Side-chain substitutions in a minibinder against a metal dependent phosphohydrolase

The target is a metal dependent phosphohydrolase from Desulfurococcales.

Target sequence: MRIIEELVKTLLGCDFDHGYPHVKRVLKWAERIVLEENLNVDQELLKTAILLHDVGRIIGEPHAYYSSLVAEELLKELNLEPSFIGKVINAIQYHSFSYSREHAVKPGSVEALVLSDADKLDALGVVGFIRVFLYSCRHKRTFEETLKHFDEKIFRLNNEMAFQYSRLKASQLAEETRSLLNKLLEES

Starting binder sequence: SSELLELLEILIAFFMKIYRRLADRVRPAPPGSEGRREAAEQARESVREIIRDLMAEFVKEVARERR

Modelled complex:
Amino acid sequence: MRIIEELVKTLLGCDFDHGYPHVKRVLKWAERIVLEENLNVDQELLKTAILLHDVGRIIGEPHAYYSSLVAEELLKELNLEPSFIGKVINAIQYHSFSYSREHAVKPGSVEALVLSDADKLDALGVVGFIRVFLYSCRHKRTFEETLKHFDEKIFRLNNEMAFQYSRLKASQLAEETRSLLNKLLEES
Amino acid sequence: SSELLELLEILIAFFMKIYRRLADRVRPAPPGSEGRREAAEQARESVREIIRDLMAEFVKEVARERR
């Protein structure tokens, strides 16, 4: 586990929006979901899937596929059981809405559901607001394209949550995001 | 440090495996899959750049430790 964590820190770096700081926030959200929903999870599986879910972004899109490829090779190198590796791959592939829909990936575990909800929560609130603009800056999105992204994806995330806690929290965080966006539009 | 050198060696060896695995996916694909082939070729190029950057960092760290 510590070896995986060290490798991920090195690979992802310190970028706020998709680096190791993002992974840390997803870990905290996952802990809250598990606690509030009183879930019985495999903690090693959940932590491994969260640590590895975004590593493929350094390779390319679709990041869920490349993250699952990196995870598969890494976990084989560490001699983890094939069933454990399969569940990590499933969780990583499921967490991406676009990838899972296109490839008909179904959640194979409660840990896959927790990762999916926790990752989406980090796209909301003040953190999510900043992350959207950081992504747009890196990918040369116009202001108008960025605004459309809020309506087309960000403000729909609460409908994609598996757990009741996640849905309630997502609604609260989305309202914060909407308030910030409205203030931005008033000043621009 | 020797810990950073070990980590860099592990990462280099690891991404060499990824590179080889992606090379197998660059082979001609069925009609209608051109976007997938282009994405795979871009991903392979990205991994080669990652390996190059890791090797450069490894050389810098070796030089740093010899001072």
């Amino acid at each position: 586990m510590r070896i995986i964590e060290e490798l991920v820190k090195t690979l992802l770096g310190c970028d706020f929006d998709h680096g190791y700081p993002h992974v840390k926030r997803v870990l905290k959200w996952a802990e809250r979901i598990v606690l509030e929903e009183n879930l019985n999870v495999d903690q090693e599986l959940l932590k491994t899937a969260i640590l590895l879910h975004d590593v493929g972004r350094i390779i390319g899109e679709p990041h869920a596929y490349y993250s699952s490829l990196v995870a598969e090779e890494l976990l084989k190198e560490l001699n983890l059981e094939p069933s454990f590796i399969g569940k990590v791959i499933n969780a990583i592939q499921y967490h991406s809405f676009s990838y899972s829909r296109e490839h008909a990936v179904k959640p194979g575990s409660v840990e896959a559901l927790v990762l999916s909800d926790a990752d989406k929560l980090d796209a909301l609130g003040v953190v999510g607001f900043i992350r959207v603009f950081l992504y747009s800056c890196r990918h040369k999105r116009t202001f108008e394209e960025t605004l459309k992204h809020f309506d087309e994806k960000i403000f729909r995330l609460n409908n994609e949550m598996a757990f009741q806690y996640s849905r309630l929290k997502a609604s609260q965080l989305a309202e914060e995001t909407r308030s910030l966006l409205n203030k931005l539009l008033e000043e621009s | 440090s020797s810990e950073l050198l070990e980590l860099l060696e592990i990462l280099i060896a690891f991404f060499m495996k990824i590179y080889r695995r992606l090379a197998d996916r660059v082979r001609p694909a069925p009609p209608g899959s051109e976007g997938r082939r282009e994405a795979a070729e871009q991903a392979r190029e990205s991994v080669r750049e990652i390996i190059r950057d890791l090797m450069a960092e490894f050389v810098k760290e070796v030089a740093r430790e010899r001072r």

All structures and binding outcomes described here are computed predictions, and none comes from a laboratory measurement.

1. The first round changes Arg25 to Leu in helix 1 of the binder, and the variant is predicted to bind worse. Arg25 lies against target Tyr65 and forms a hydrogen bond to it, whereas the leucine variant cannot be placed reliably on the target. A leucine side chain cannot make that bond, which may matter in this sequence. The starting design remains the current lead.

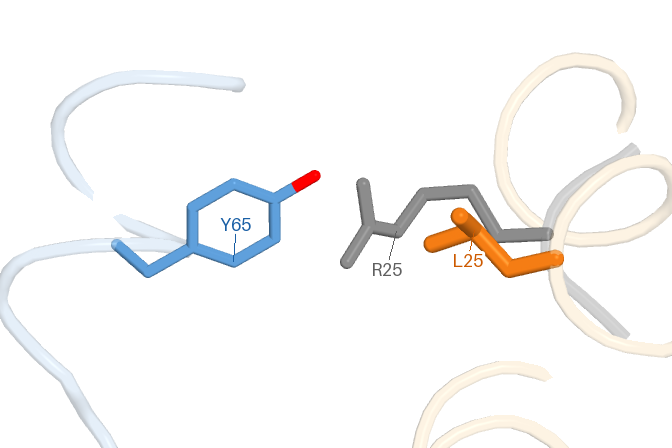
Arg25 to Leu beside target Tyr65, with the old side chain in gray, the new one in orange and the target residue in blue. Only one of the repeated predictions is pictured each time, with dashes for its possible hydrogen bonds; some don't hold up in repeat predictions, and the text doesn't count them.

2. Arg21 to His, a turn earlier in helix 1, makes computed binding go down. Arg21 forms salt bridges with target Glu72 and Glu73 and rests against target Leu69. With histidine, the binder's position becomes uncertain. Histidine is shorter and mostly uncharged at neutral pH, so it is probably a poor partner for this acidic patch. Arg21 stays.

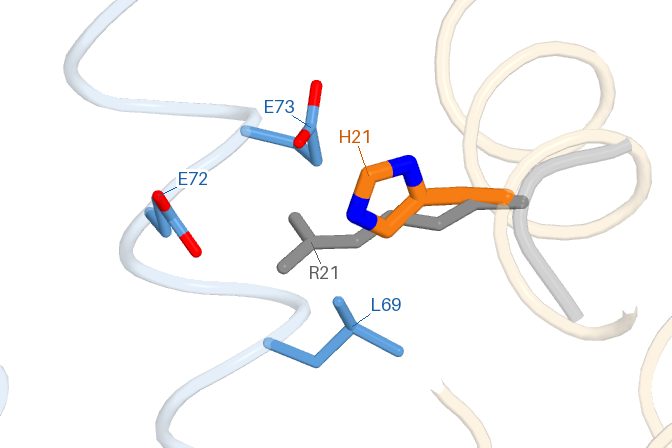
Arg21 to His, with target Leu69, Glu72 and Glu73.

3. With Ile18 to Leu in helix 1, the binder is predicted to bind worse. Ile18 sits against target Leu69 and Glu73, but the variant yields no dependable complex for comparison. The two side chains are isomers, with isoleucine branching at the beta carbon and leucine one carbon farther out, so the result suggests that shape matters here. The substitution is dropped.

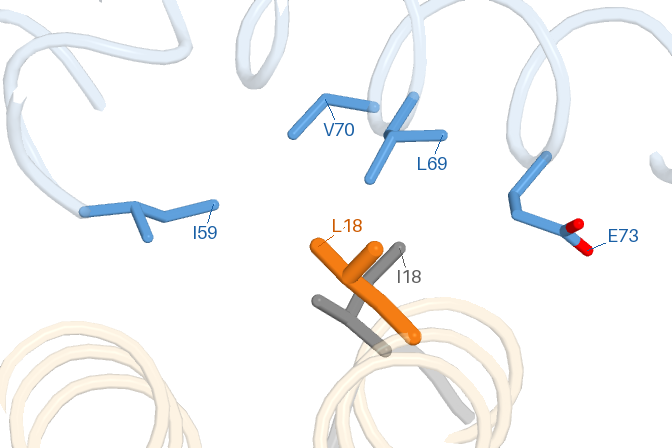
Ile18 to Leu, with target Ile59, Leu69, Val70 and Glu73.

4. This round changes binder Arg25 to Tyr, and computed binding goes down. In principle, tyrosine could replace arginine's contact with target Tyr65 by stacking on the ring or by hydrogen bonding. No well-defined binding arrangement emerges, however, so there is no evidence that it does either. The current lead is still the starting design.

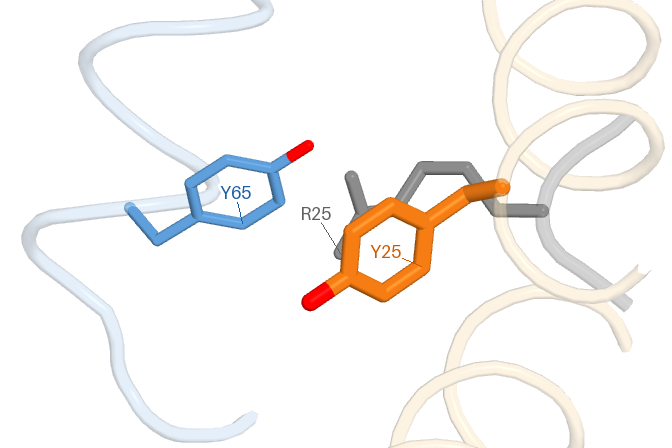
Arg25 to Tyr, with target Tyr65.

5. Phe14 to Met, in the middle of helix 1, gives a design that is predicted to bind far better. Methionine touches target Val70, Glu73 and Leu74, just as phenylalanine does. The gains appear elsewhere: binder Leu7 now reaches target Glu6, and binder Phe15 reaches target Ile59. A plausible reading is that removing a bulky ring lets the helix settle more closely against the target. This variant becomes the current lead.

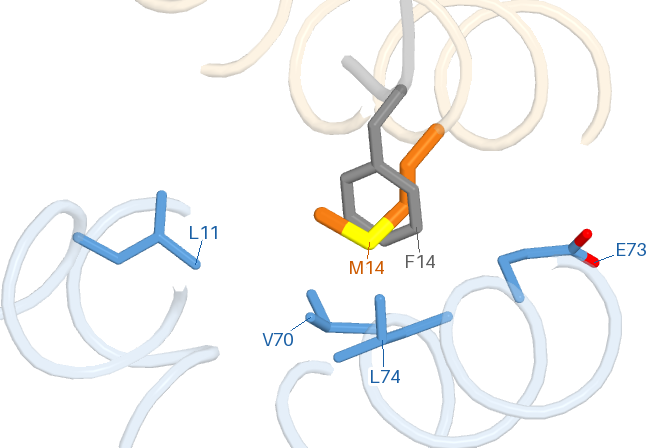
Phe14 to Met, with target Leu11, Val70, Glu73 and Leu74.

6. Changing binder Arg21 to Met sends computed binding down sharply. In the current lead, Arg21 touches target Leu69 and pairs with target Glu72 and Glu73, although it also lies near the positive charge of target Lys76. Methionine makes no lasting contact, and the binder shifts. Together with round 2, this suggests that the salt bridges are worth more than any relief from the nearby like charge. Arginine is retained.

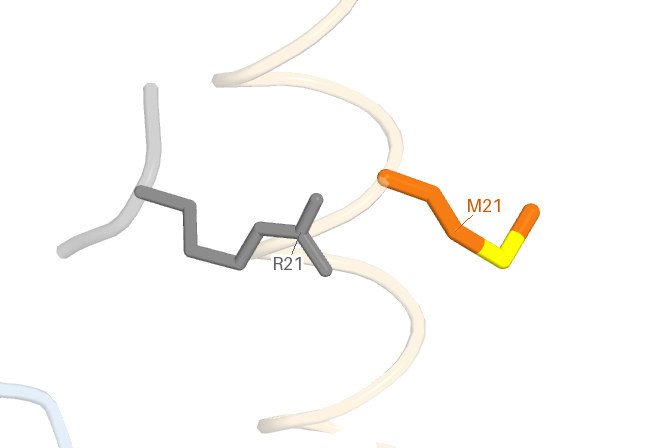
Arg21 to Met, with the old binder laid onto the new pose and no target residue near enough to draw.

7. Ser46 to Ala, in helix 2 of the binder, is predicted to bind far worse. Serine lies against target Ile59 and forms a hydrogen bond to its backbone, while the alanine variant has no trustworthy placement. Because the substitution removes only a hydroxyl group, that bond seems likely to help anchor helix 2. The current lead is unchanged.

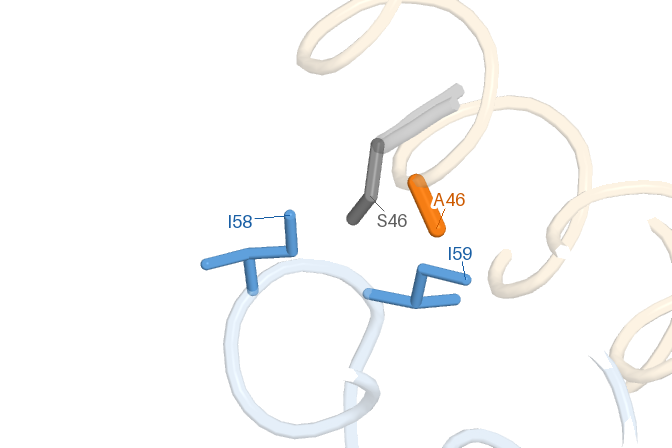
Ser46 to Ala, with the variant laid onto the earlier design's pose beside target Ile58 and Ile59.

8. Ser46 to Asn and Ile50 to Thr are made together in helix 2, and computed binding goes up. Asn46 preserves both the packing against target Ile59 and the hydrogen bond to its backbone, as suits an amide that can donate such a bond. Thr50, beta-branched like isoleucine but smaller and more polar, still touches target Ile58. Binder Glu3 also comes near target Glu6, a pairing of like charges that is unlikely to help. These contacts do not explain the gain, and neither substitution can be credited alone. Both are carried forward.

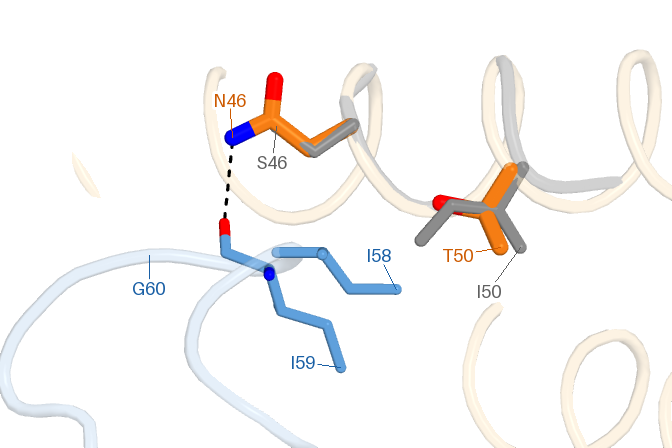
Ser46 to Asn and Ile50 to Thr, with target Ile58, Ile59 and Gly60.

9. Arg52 to Glu reverses a charge on helix 2 and leaves computed binding about the same. Neither side chain makes a persistent contact with the target, which is probably why so drastic a chemical change has so little effect. The current lead keeps Arg52.

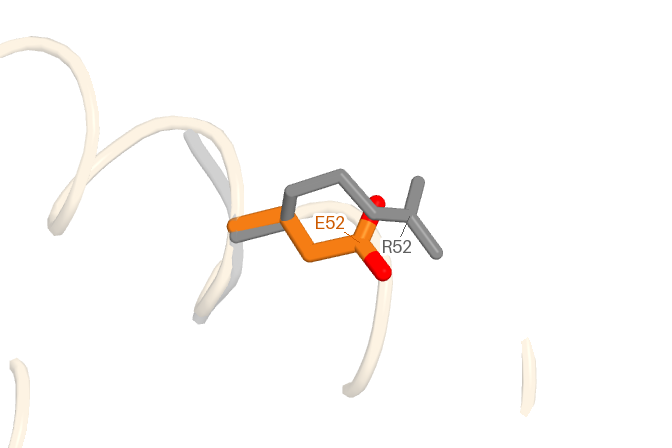
Arg52 to Glu, with no target residue near enough to draw.

10. After Ala43 to Gly in helix 2, the design is predicted to bind worse. Alanine rests against target Tyr66, whereas glycine loses that contact and only grazes target Ile59. The missing methyl group may leave a gap, and glycine's flexibility may also make the helix less stable. Ala43 is kept.

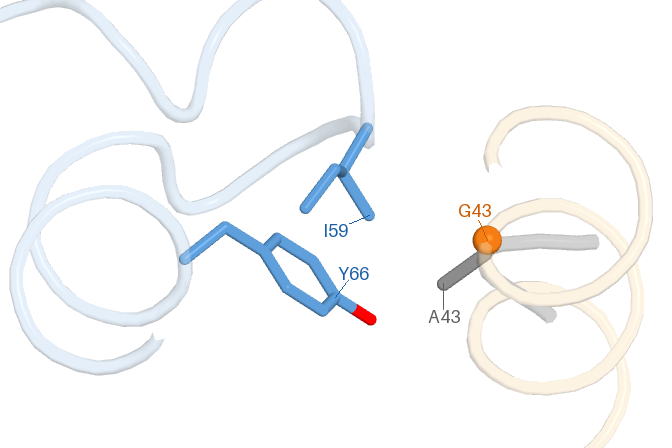
Ala43 to Gly, with target Ile59 and Tyr66.

11. Arg25 to Leu is tried again, now on the current lead, and computed binding is essentially unchanged. Here Arg25 lies against target Tyr65 without the hydrogen bond seen in the starting design, and leucine just brushes the same residue. There may therefore be less to lose than in round 1: the effect of a substitution depends on the sequence around it. Leucine is not adopted.

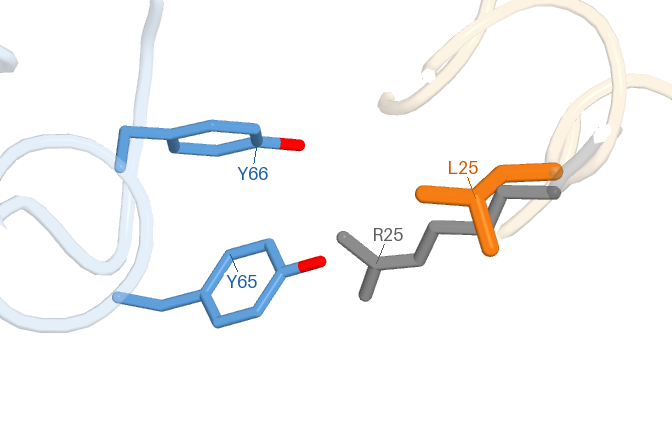
Arg25 to Leu, with target Tyr65 and Tyr66.

12. Ile18 to Val shortens a helix 1 side chain, and the variant is predicted to bind better. Valine keeps isoleucine's contacts with target Leu69, Val70 and Glu73. Elsewhere, binder Lys17 comes to lie against target Glu73 and binder Glu3 is no longer close to target Glu6, though binder Phe15 loses touch with target Ile59. Unlike the leucine of round 3, valine preserves the beta branch, so the site appears to favor a compact, beta-branched residue. Val18 joins the current lead.

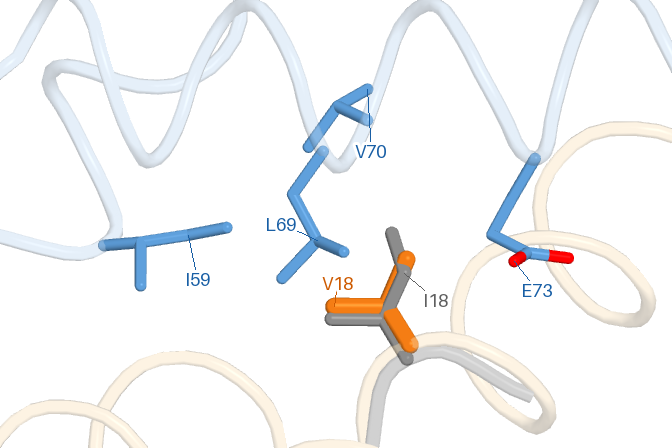
Ile18 to Val, with target Ile59, Leu69, Val70 and Glu73.

13. With Leu11 to Val, also in helix 1, computed binding goes down. The binder's leucine spans Leu7, Thr10 and Leu11 of the target, but valine reaches only target Leu7. Other contacts disappear too: binder Ile10 with target Leu7, binder Phe15 with target Val70, and binder Val18 with target Leu69. This largely hydrophobic patch seems to need leucine's longer reach, and the substitution is discarded.

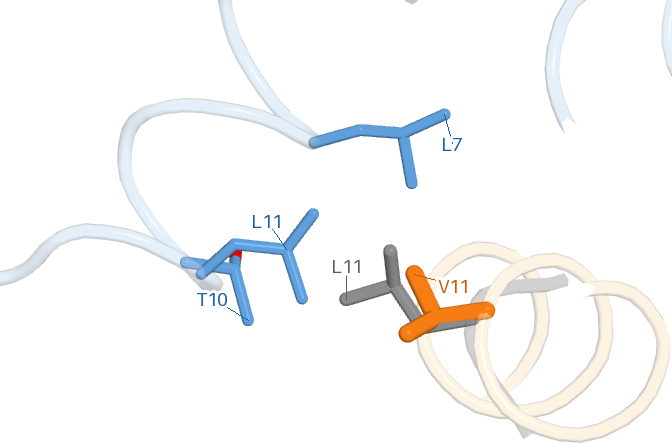
Binder Leu11 to Val, with target Leu7, Thr10 and Leu11.

14. Asn46 to Asp, in helix 2, is predicted to bind worse. Aspartate still touches target Ile59, but the hydrogen bond to its backbone is gone. Serine and asparagine can each donate a side-chain hydrogen bond to a backbone carbonyl, while alanine and charged aspartate cannot, so the series points to a need for a donor. Placing a charge against a hydrophobic surface may add to the cost. Asn46 stays.

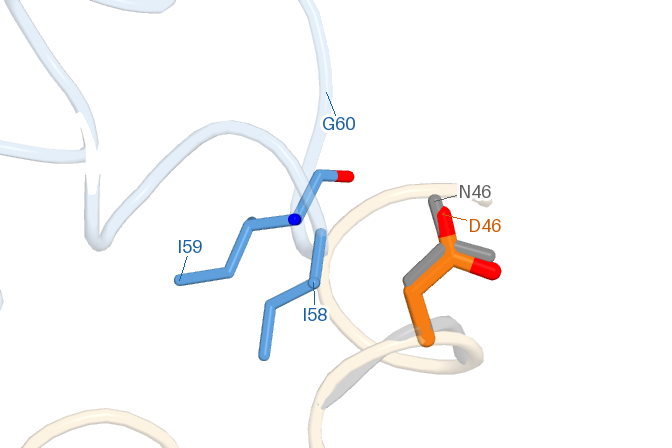
Asn46 to Asp, with target Ile58, Ile59 and Gly60.

15. This round changes Met14 to Val in helix 1, and computed binding goes up. Valine keeps the contacts with target Glu73 and Leu74 and exchanges target Val70 for Glu77. Binder Phe15 gains contact with target Ile58 and Ile59, while binder Val18 and Arg21 both let go of target Leu69. As in round 5, less bulk at position 14 may allow the neighboring ring to seat more fully. The variant becomes the current lead.

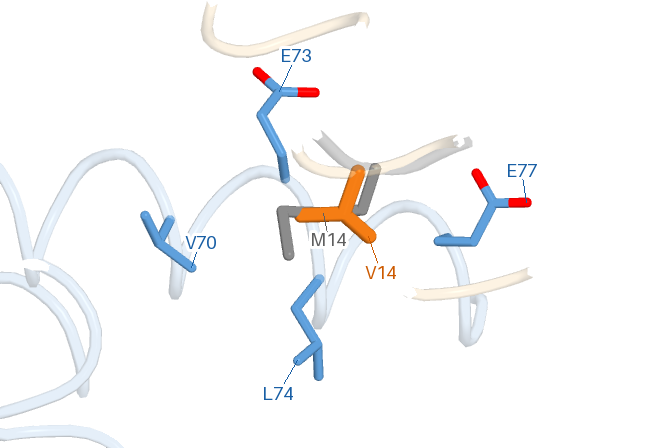
Met14 to Val, with target Val70, Glu73, Leu74 and Glu77.

16. Ala40 to Leu, in helix 2, gives a variant that is predicted to bind worse. Alanine has no regular contact with the target. Leucine meets target Pro62, Tyr65 and Tyr66, with a backbone hydrogen bond to Tyr65, but the binder now sits differently. The larger side chain may gain these contacts at the expense of the fit elsewhere. Ala40 is retained.

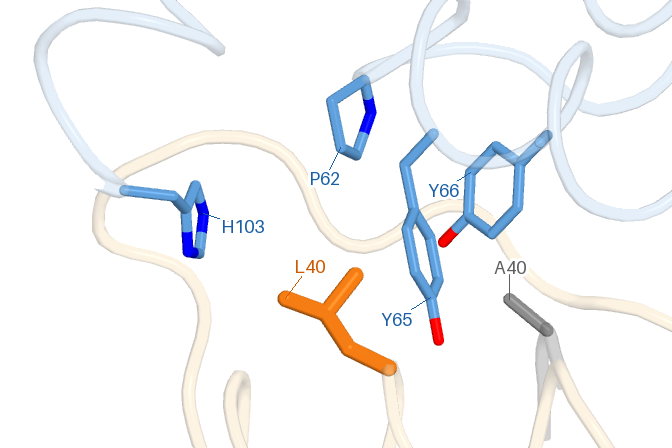
Ala40 to Leu, with the old binder laid onto the new pose and target Pro62, Tyr65, Tyr66 and His103 shown.

17. With Phe15 to Trp in helix 1, the design is predicted to bind far worse. Phenylalanine nestles among target Leu11, Ile58, Ile59 and Val70. Tryptophan instead touches target Leu7 and Leu74, and the binder adopts a different position. The indole ring is probably too large for the hydrophobic site that the phenyl ring occupies, and the substitution is dropped.

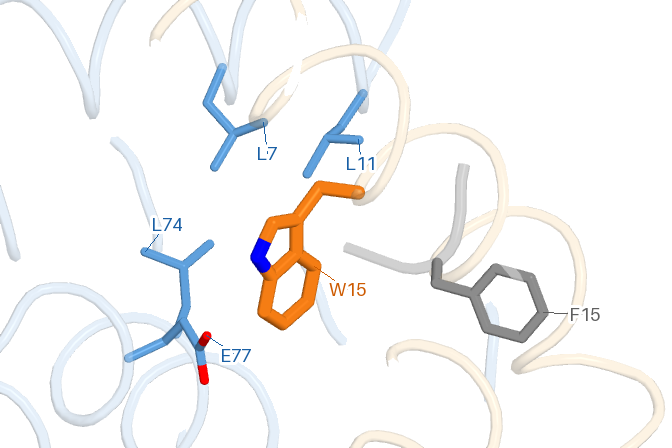
Phe15 to Trp, with the old binder laid onto the new pose and target Leu7, Leu11, Leu74 and Glu77 shown.

The best design overall is the lead from round 15, which is predicted to bind far better than the starting binder and has a confidently modelled interface. Its net substitutions are Phe14 to Val, Ile18 to Val, Ser46 to Asn and Ile50 to Thr.

Final binder sequence: SSELLELLEILIAVFMKVYRRLADRVRPAPPGSEGRREAAEQARENVRETIRDLMAEFVKEVARERR

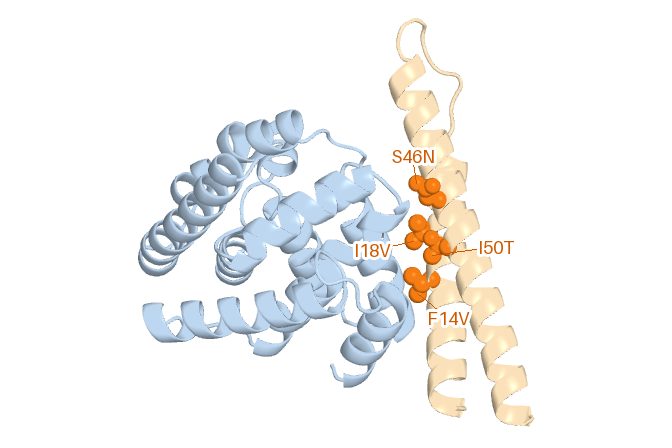
The final complex, with the target in pale blue, the binder in pale orange and the side chains that differ from the start as orange spheres.

Against this target, the predictions favor a hydrophobic face on helix 1 whose side chains are closely matched in size to their sites. Binder position 15 suits phenylalanine, set among target Leu11, Ile58, Ile59 and Val70. Position 11 suits leucine, which joins binder Leu7 and Ile10 in covering target Leu7. At positions 14 and 18, compact valines fare best among the residues tried. Beside this face, the predictions favor positive charge, above all binder Arg21 opposite target Glu72 and Glu73. Binder Lys17 pairs with target Glu77 and binder Leu22 touches target Tyr66, though neither is varied, and the value of binder Arg25 at target Tyr65 depends on the surrounding sequence.

On helix 2, the predictions favor alanine at position 43 against target Tyr66 and a neutral hydrogen bond donor at position 46 for the backbone of target Ile59, with binder Val47 and Thr50 covering target Ile59 and Ile58. They argue against removing the charge at binder position 21 or the donor at 46, shortening the side chains at 11 or 43, placing leucine at 18, and adding bulk at 15 or 40.